Mutating a minibinder against a biotin/lipoyl-binding protein

The target is a biotin/lipoyl-binding protein from Bacillota.

Target sequence: MKYIVTINNIEYEVEVDHGKVGVISTREVSGAATVSTAAPASSAAEVKPQPSEQAQATPSQPASANLSGGEAIKAPMPGTILDIKVNVGEAVKRGQVILILEAMKMENEIVAPADGTVAQIQAAKGSSVNAGDVLAVLN

Starting binder: SFEEERLEREMKSVMKKLQKLYIEGSEEQRKQIEEIFILAFKLMDISPALALFTMKIFYELVKRGEKVEIDVKPQ

Folding the sequences together gives this model.
Amino acid sequence: MKYIVTINNIEYEVEVDHGKVGVISTREVSGAATVSTAAPASSAAEVKPQPSEQAQATPSQPASANLSGGEAIKAPMPGTILDIKVNVGEAVKRGQVILILEAMKMENEIVAPADGTVAQIQAAKGSSVNAGDVLAVLN
Amino acid sequence: SFEEERLEREMKSVMKKLQKLYIEGSEEQRKQIEEIFILAFKLMDISPALALFTMKIFYELVKRGEKVEIDVKPQ
Repeated sequence: MKYIVTINNIEYEVEVDHGKVGVISTREVSGAATVSTAAPASSAAEVKPQPSEQAQATPSQPASANLSGGEAIKAPMPGTILDIKVNVGEAVKRGQVILILEAMKMENEIVAPADGTVAQIQAAKGSSVNAGDVLAVLN
Repeated sequence: SFEEERLEREMKSVMKKLQKLYIEGSEEQRKQIEEIFILAFKLMDISPALALFTMKIFYELVKRGEKVEIDVKPQ
């Protein structure tokens, strides 16, 4: 299966085959057509309108009503909270694991960004979070 | 298999690097990292290898302080 990955002004044509990615070609797209070679990528341009159902359970609004001068620990990625390793009132050091977040089928350790004391824990074990959601607050 | 285990190791490595940059980086870098992780989640449904490839390139660029925009389309 072939994909076009565009990163800034560089297009990568990549082939994906069962856990392998091979870069077939790389091309710069500086907004100027350097050559009008009509190498038409065969565009099987078939847009499948797929009304996918989304079970949108909306635990929706992060109530960030209690950010009171502490440092927020935010989720860097969407995922599910697997475990919370600290308690409110516990002193933590920079780099100490605060909780485990399942993301991309892997366990990700979320660590304290600084030394401090856990003022609040807003994440709940077993709940889903979005990128940027506040998980805990350190003082 | 060895291929799957290697892929998983590399994935963990790059994700750990991105998380470290998320903690230490600027607010702009944090926003970019959030966006790349959202994209990578979508790519995982297609291919974990594609997600890894994309995150590795993103990390190298963002680490240098470049603003990165990524799009992925099937051919």

Nothing here is measured in a lab: every structure and outcome is a computed prediction.

Problem: Is the K12L/Y22L variant predicted to bind more strongly than the starting design?

Solution: No, it is predicted to bind far more weakly, so the start remains the best design so far. In the binder's first helix, K12 rests against target M106, while Y22 lies on target A75 and P76 and hydrogen-bonds to the A75 backbone. Leucine cannot form that bond, but the variant cannot be placed reliably on the target, and either mutation could be responsible.

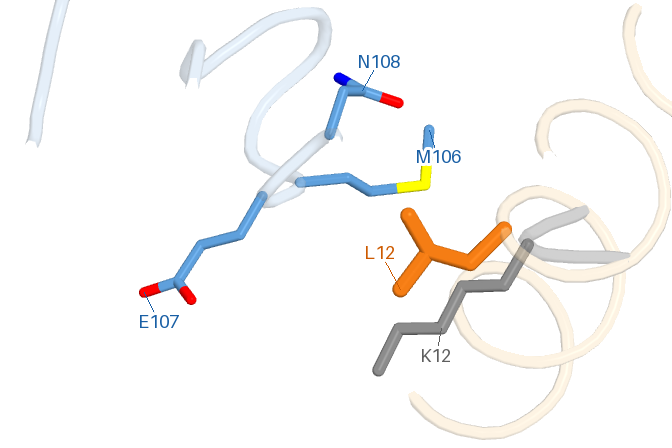
K12L near target M106, E107 and N108, with the old side chain gray, the new one orange and target residues blue. Dashes in these pictures mark polar contacts in a single prediction; some don't hold up in repeat predictions, and the text doesn't count them.

Problem: Evaluate the effect of E24W/F41W/I57M on predicted affinity.

Solution: There is no discernible effect. Binder position 24 trades its salt bridge with target R94 for contact with R94, G95 and V111 and a hydrogen bond to the P113 backbone. In the second helix, W41 leaves target P78 and only grazes M104. In the third, M57 keeps isoleucine's contacts with target I7 and Y12. Gains and losses may cancel.

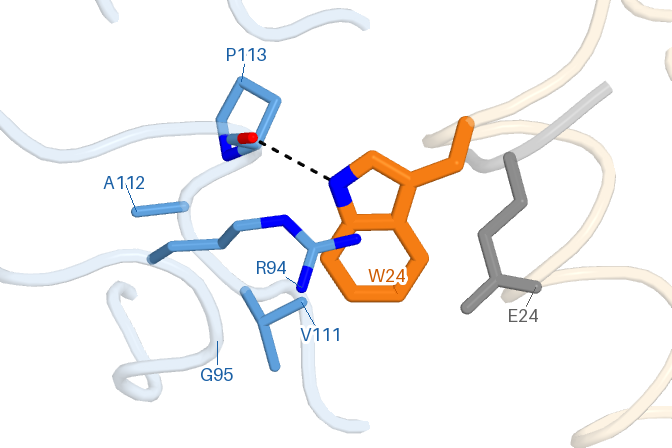
E24W beside target R94, G95, V111 and P113.

Problem: Is E69Q/Q75K an improvement over the best design so far?

Solution: No, it is predicted to be on par. Binder loop residue 69 bonds to target N8 through its backbone, which glutamine preserves. At the binder's tip, K75 keeps its contacts with target K2 and I4 and adds a salt bridge to E13, without evident benefit.

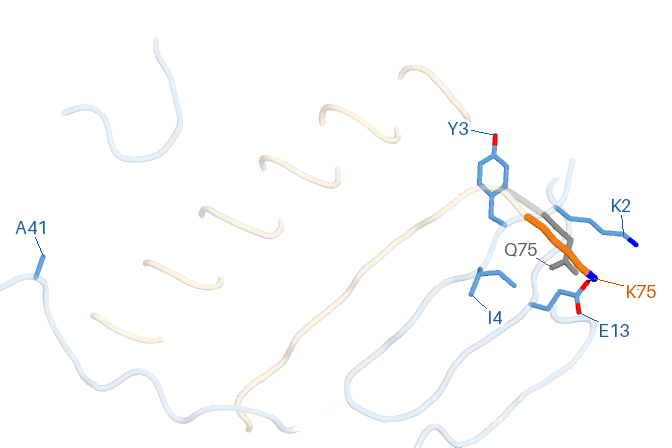
Q75K beside target K2, I4 and E13.

Problem: Is the F41D variant predicted to bind more strongly?

Solution: Yes, it appears to bind more strongly and becomes the best design so far. Both phenylalanine and aspartate at this second-helix position touch target P78, so the contacts do not explain the gain. A small polar side chain may suit this spot better than a bulky ring.

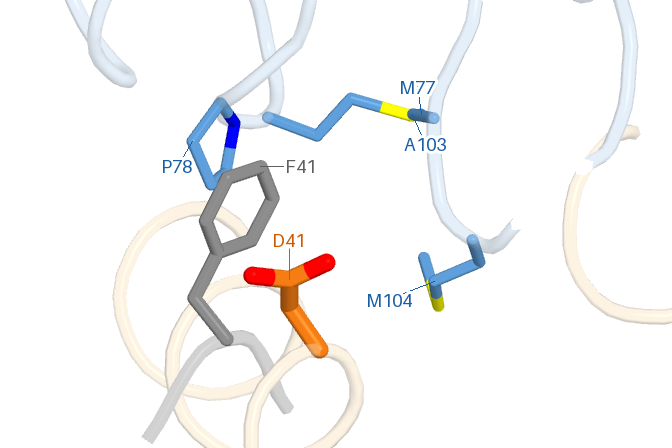
F41D beside target M77, P78 and M104.

Problem: Evaluate the effect of I38T on predicted affinity.

Solution: Affinity looks unchanged. Binder I38, in the second helix, sits against target A131, whereas the smaller threonine only brushes A131 and P78. This nonpolar contact seems to contribute little.

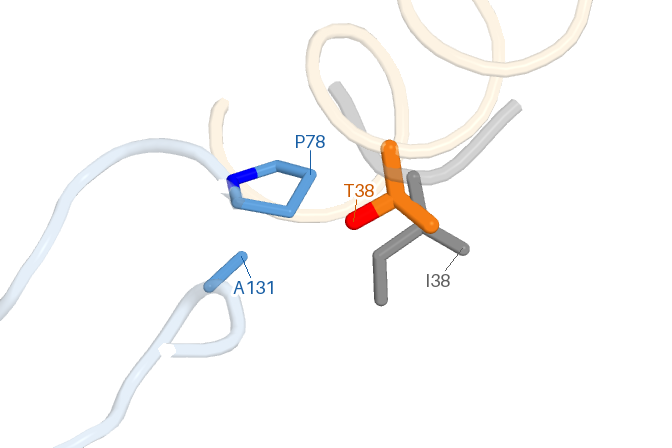
I38T near target P78 and A131.

Problem: Does Q19N/D71K improve on the best design so far?

Solution: No, the prediction is about level. In the first helix, the shorter N19 keeps the hydrogen bond to target N108 but loses contact with M77. Binder strand residue 71 pairs with target T6 through its backbone, which survives the charge reversal.

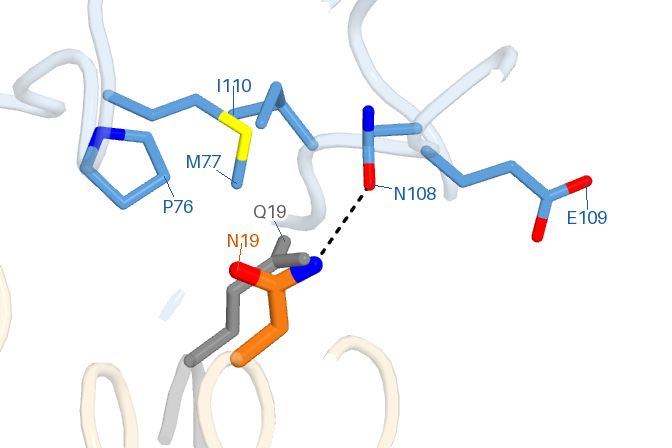
Q19N near target M77 and N108.

Problem: Is the Q19F/V68F variant predicted to bind more strongly?

Solution: No, it appears to bind more weakly. Binder F19 lies against target P76, M77 and N108 but cannot form glutamine's hydrogen bond. In the binder's loop, F68 only skims target I7 and N8, as valine does. The lost bond or either ring's bulk could be the cost.

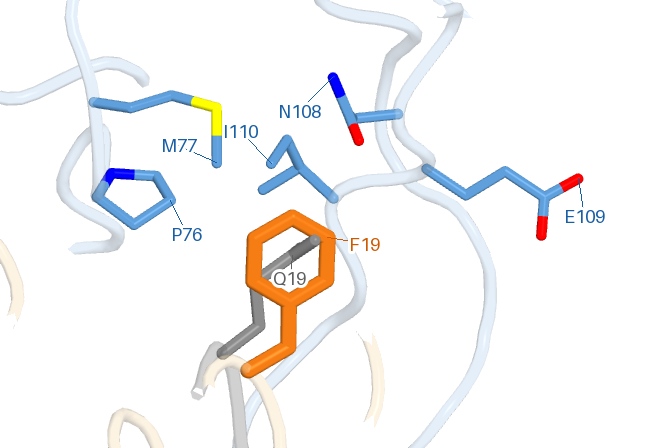
Q19F beside target P76, M77 and N108.

Problem: Evaluate the effect of E8M/F53M on predicted affinity.

Solution: No clear effect emerges. In the first helix, M8 settles against target M106, which glutamate hardly reaches. In the third, F53 spans target V5, Y12, V14, V21 and V23, while methionine retains only V14. The new hydrophobic contact may offset the loss.

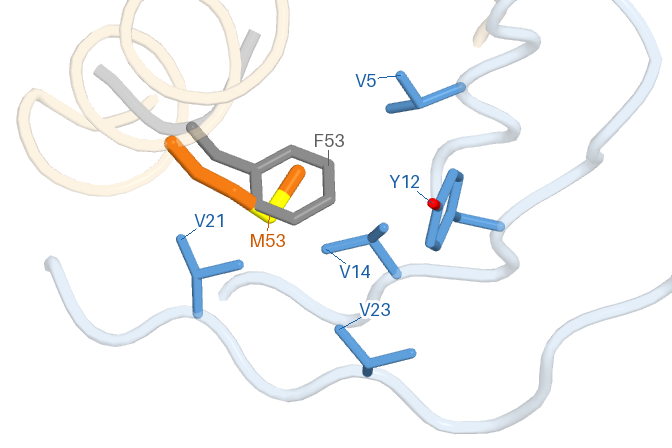
F53M facing target V5, Y12, V14, V21 and V23.

Problem: Is E24K/E69M a step up from the best design so far?

Solution: No, it is predicted to be comparable. Binder K24 replaces the salt bridge to target R94 with a like charge nearby, and M69 keeps the backbone bonds to target N8. The salt bridge therefore seems dispensable.

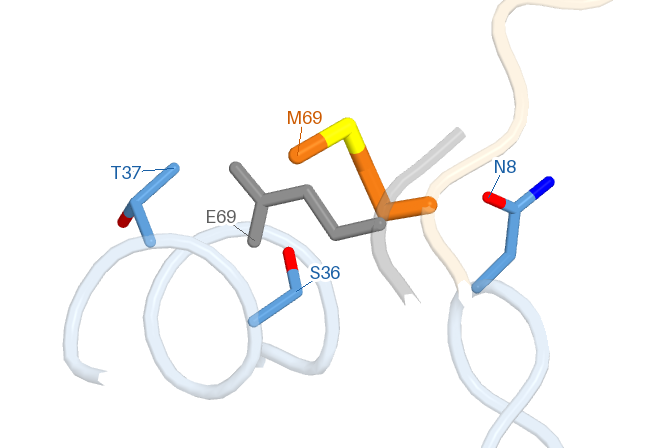
E69M near target N8, S36 and T37.

Problem: Is the I46L/D71E/K73L variant predicted to bind more strongly?

Solution: No, it appears comparable. At the end of the second helix, L46 loosens isoleucine's contact with target Y3, and binder A49 loses target V21. Binder E71 and L73 maintain backbone pairing with target T6 and I4, which probably matters more here than their side chains.

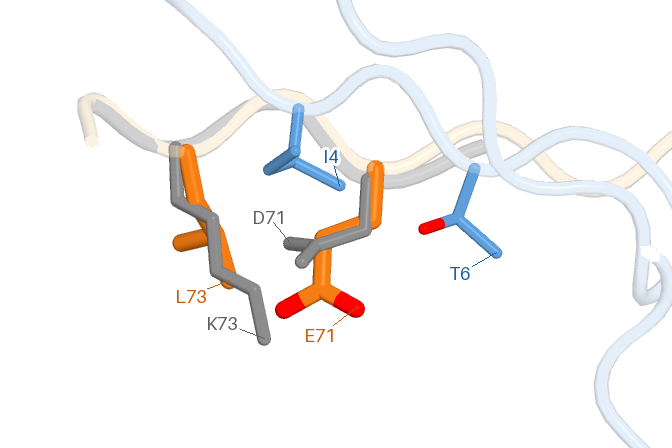
D71E/K73L alongside target I4 and T6.

Problem: Evaluate the effect of I23V on predicted affinity.

Solution: Affinity holds steady. Valine is one carbon smaller but still reaches target P113 from the binder's first helix, apparently doing the same job.

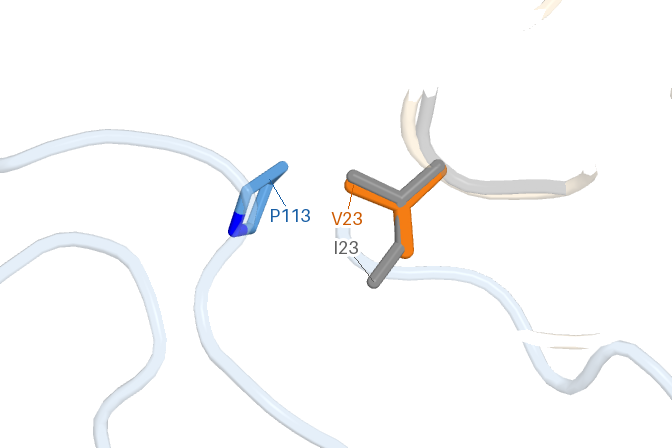
I23V beside target P113, with the old binder overlaid on the new pose.

Problem: Is L61F/E69V an improvement over the best design so far?

Solution: Yes, it is a predicted improvement, and both mutations are carried forward. In the third helix, L61 only grazes target I7 and N8, whereas F61 presses against I7 and I10. Binder V69 keeps the backbone bonds to N8, and neighbors V68 and I70 gain contact with target I7 and V5, respectively. Fuller hydrophobic packing is a plausible cause, though neither mutation is tested alone.

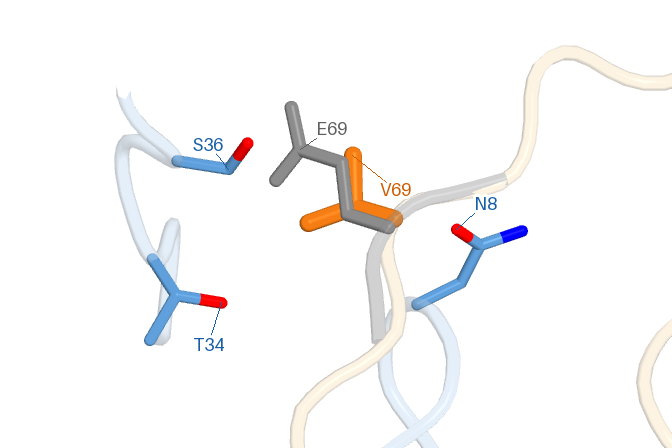
E69V near target N8, T34 and S36.

Problem: Is the T54I/V68H variant predicted to bind more strongly?

Solution: No, it appears to bind more weakly. In the third helix, I54 gains contact with target V5, but binder F53 and I70 lose theirs. H68 also gives up valine's hold on target I7. Isoleucine may displace its neighbors, or position 68 may tolerate rings poorly, which would also fit Q19F/V68F.

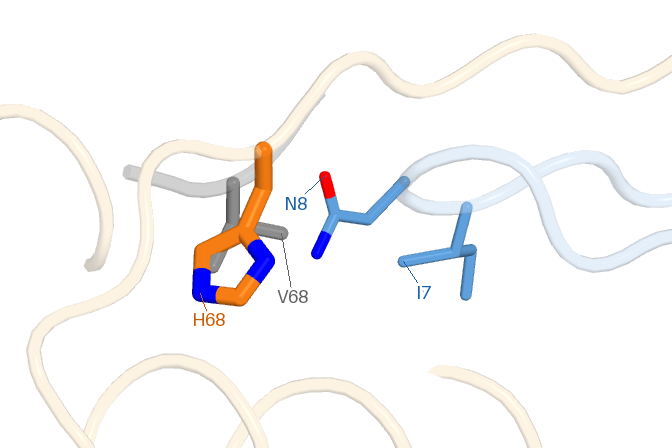
V68H near target I7 and N8.

Problem: Evaluate the effect of Q19N/V69T/K73V on predicted affinity.

Solution: There is no discernible change. Binder T69 and V73 preserve the backbone bonds to target N8 and I4. This time N19 makes no hydrogen bond to target N108 and only brushes it, P76 and M77. Losing that bond alone thus seems unlikely to explain the Q19F/V68F result.

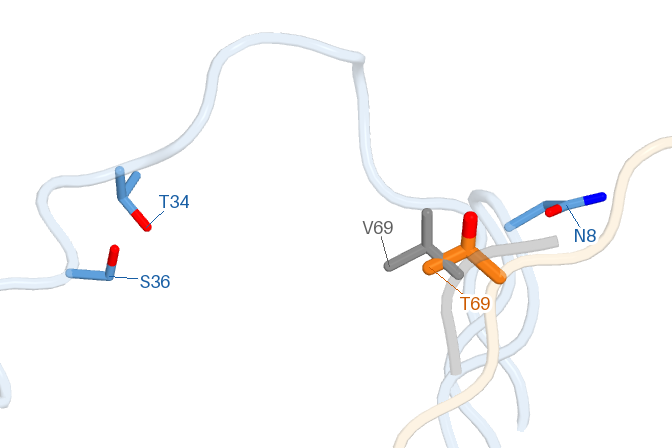
V69T near target N8, T34 and S36.

Problem: Does E3Y/E24R improve on the best design so far?

Solution: Yes, it is predicted to bind better and becomes the best design so far. Near the binder's N-terminus, E3 scarcely reaches target K20, while tyrosine lies on G19 and K20 and hydrogen-bonds to their backbone. Binder R24 drops the R94 salt bridge and finds no lasting partner. The tyrosine is the likelier contributor, though it is not isolated.

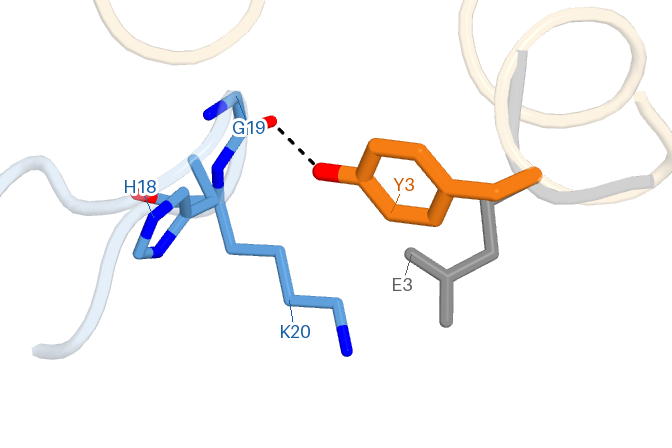
E3Y beside target H18, G19 and K20.

Problem: Is the K73R variant predicted to bind more strongly?

Solution: No, it appears about the same. Binder R73 keeps the backbone bond to target I4 and adds side-chain contact with it, but binder Y3 loses its hold on target G19 and K20. These shifts may balance out.

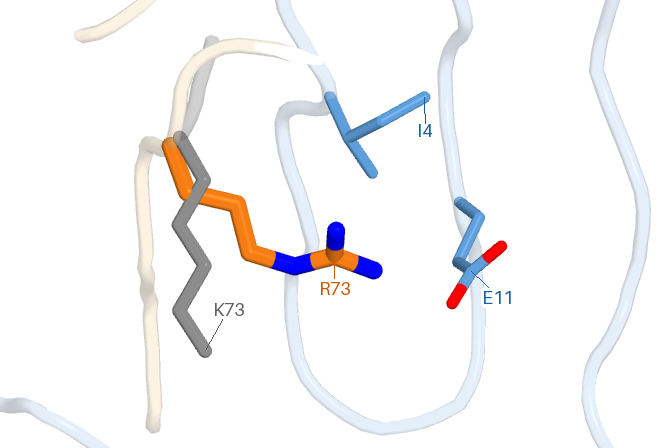
K73R near target I4 and E11.

Problem: Evaluate the effect of A49D/F61L/D71A on predicted affinity.

Solution: Affinity decreases. In the third helix, D49 still touches target K20 and V21, but puts a charge beside that valine. L61 surrenders the ring's packing against target I7 and I10, while A71 keeps its backbone bond to T6. Binder Y22 also loses its bond to target A75, F53 loses V21 and V68 loses I7. The new charge, the missing ring or both are likely responsible.

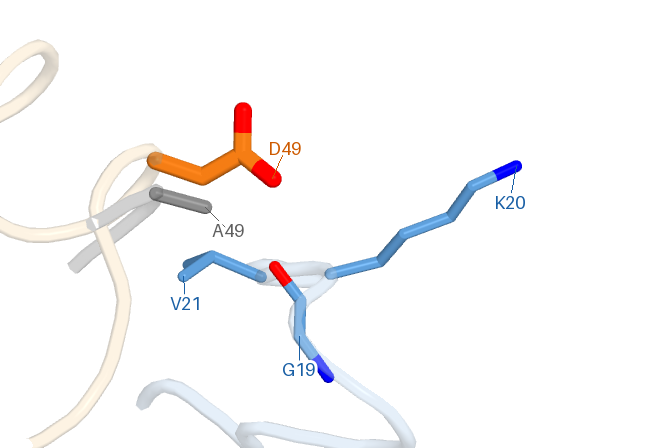
A49D beside target G19, K20 and V21.

Problem: Is D71T an improvement over the best design so far?

Solution: No, it is predicted to be on par. Threonine generally suits strands, but binder residue 71 makes the same backbone bond to target T6 either way.

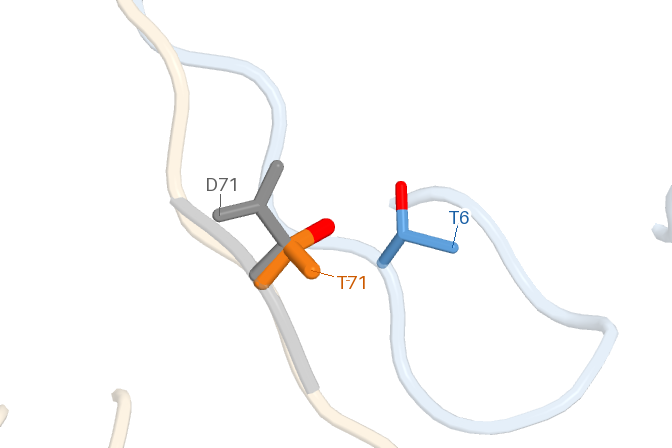
D71T alongside target T6.

Problem: Is the F2P/K67P/K73R variant predicted to bind more strongly?

Solution: Yes, it appears to bind more strongly and is kept. Binder position 2 has no lasting target contact before or after, and P67 retains the loop's backbone bond to target N8. R73 rests on target I4 and now forms a salt bridge with E11. Binder Q75 gains contact with target E13, while V72 loses target Y3. Since K73R alone makes no difference, the prolines probably contribute, perhaps by stiffening the chain.

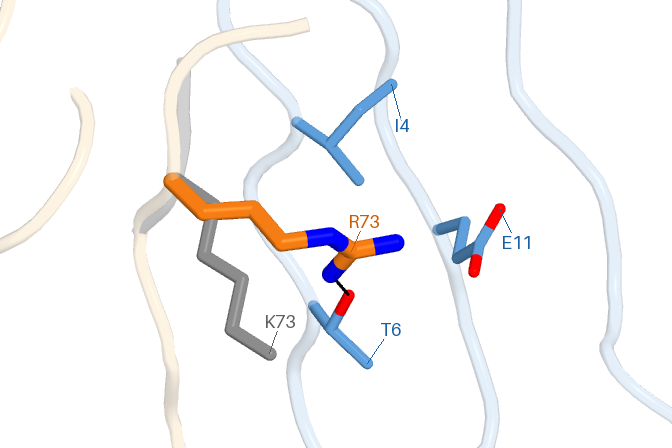
K73R beside target I4, T6 and E11.

The best design overall carries F2P/E3Y/E24R/F41D/L61F/K67P/E69V/K73R. It is predicted to bind far better than the start, with a confidently modelled interface.

Final binder: SPYEERLEREMKSVMKKLQKLYIRGSEEQRKQIEEIFILADKLMDISPALALFTMKIFYEFVKRGEPVVIDVRPQ

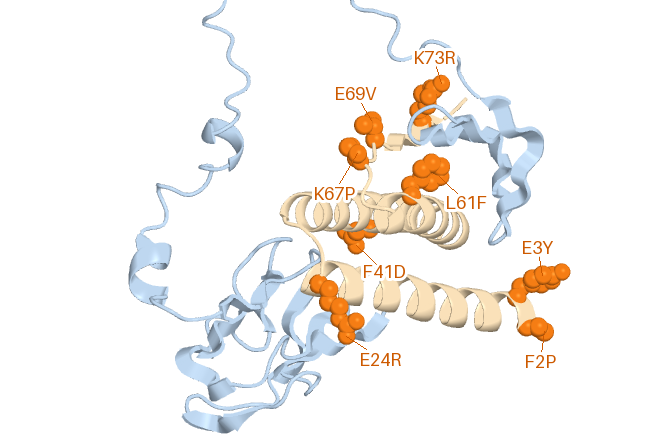
The final complex, with the target pale blue, the binder pale orange and the mutated side chains as orange spheres.

The predictions favor a binder that covers two hydrophobic patches and pairs with a target strand. Binder M11, M15, F37, A40, M44 and M55 cover the patch formed by target P76, M77, M104 and M106, though none is varied here. K12 and Y22 flank it and are safest kept. Binder L50, F53, I57 and F61 supply nonpolar side chains to the second patch, on the target's N-terminal strands. Binder residues 67, 69, 71, 73 and 75 bond through their backbones to target N8, T6, I4 and K2, and accept varied side chains.

Aspartate at binder position 41 is the only mutation with a predicted gain on its own. Tyrosine at 3, phenylalanine at 61, valine at 69, prolines at 2 and 67, and arginines at 24 and 73 are favored only in combinations. A salt bridge to target R94 appears unnecessary. The predictions argue against K12L/Y22L and, more tentatively, against rings at 19 or 68, isoleucine at 54, aspartate at 49 and a return to leucine at 61, each seen only alongside other mutations.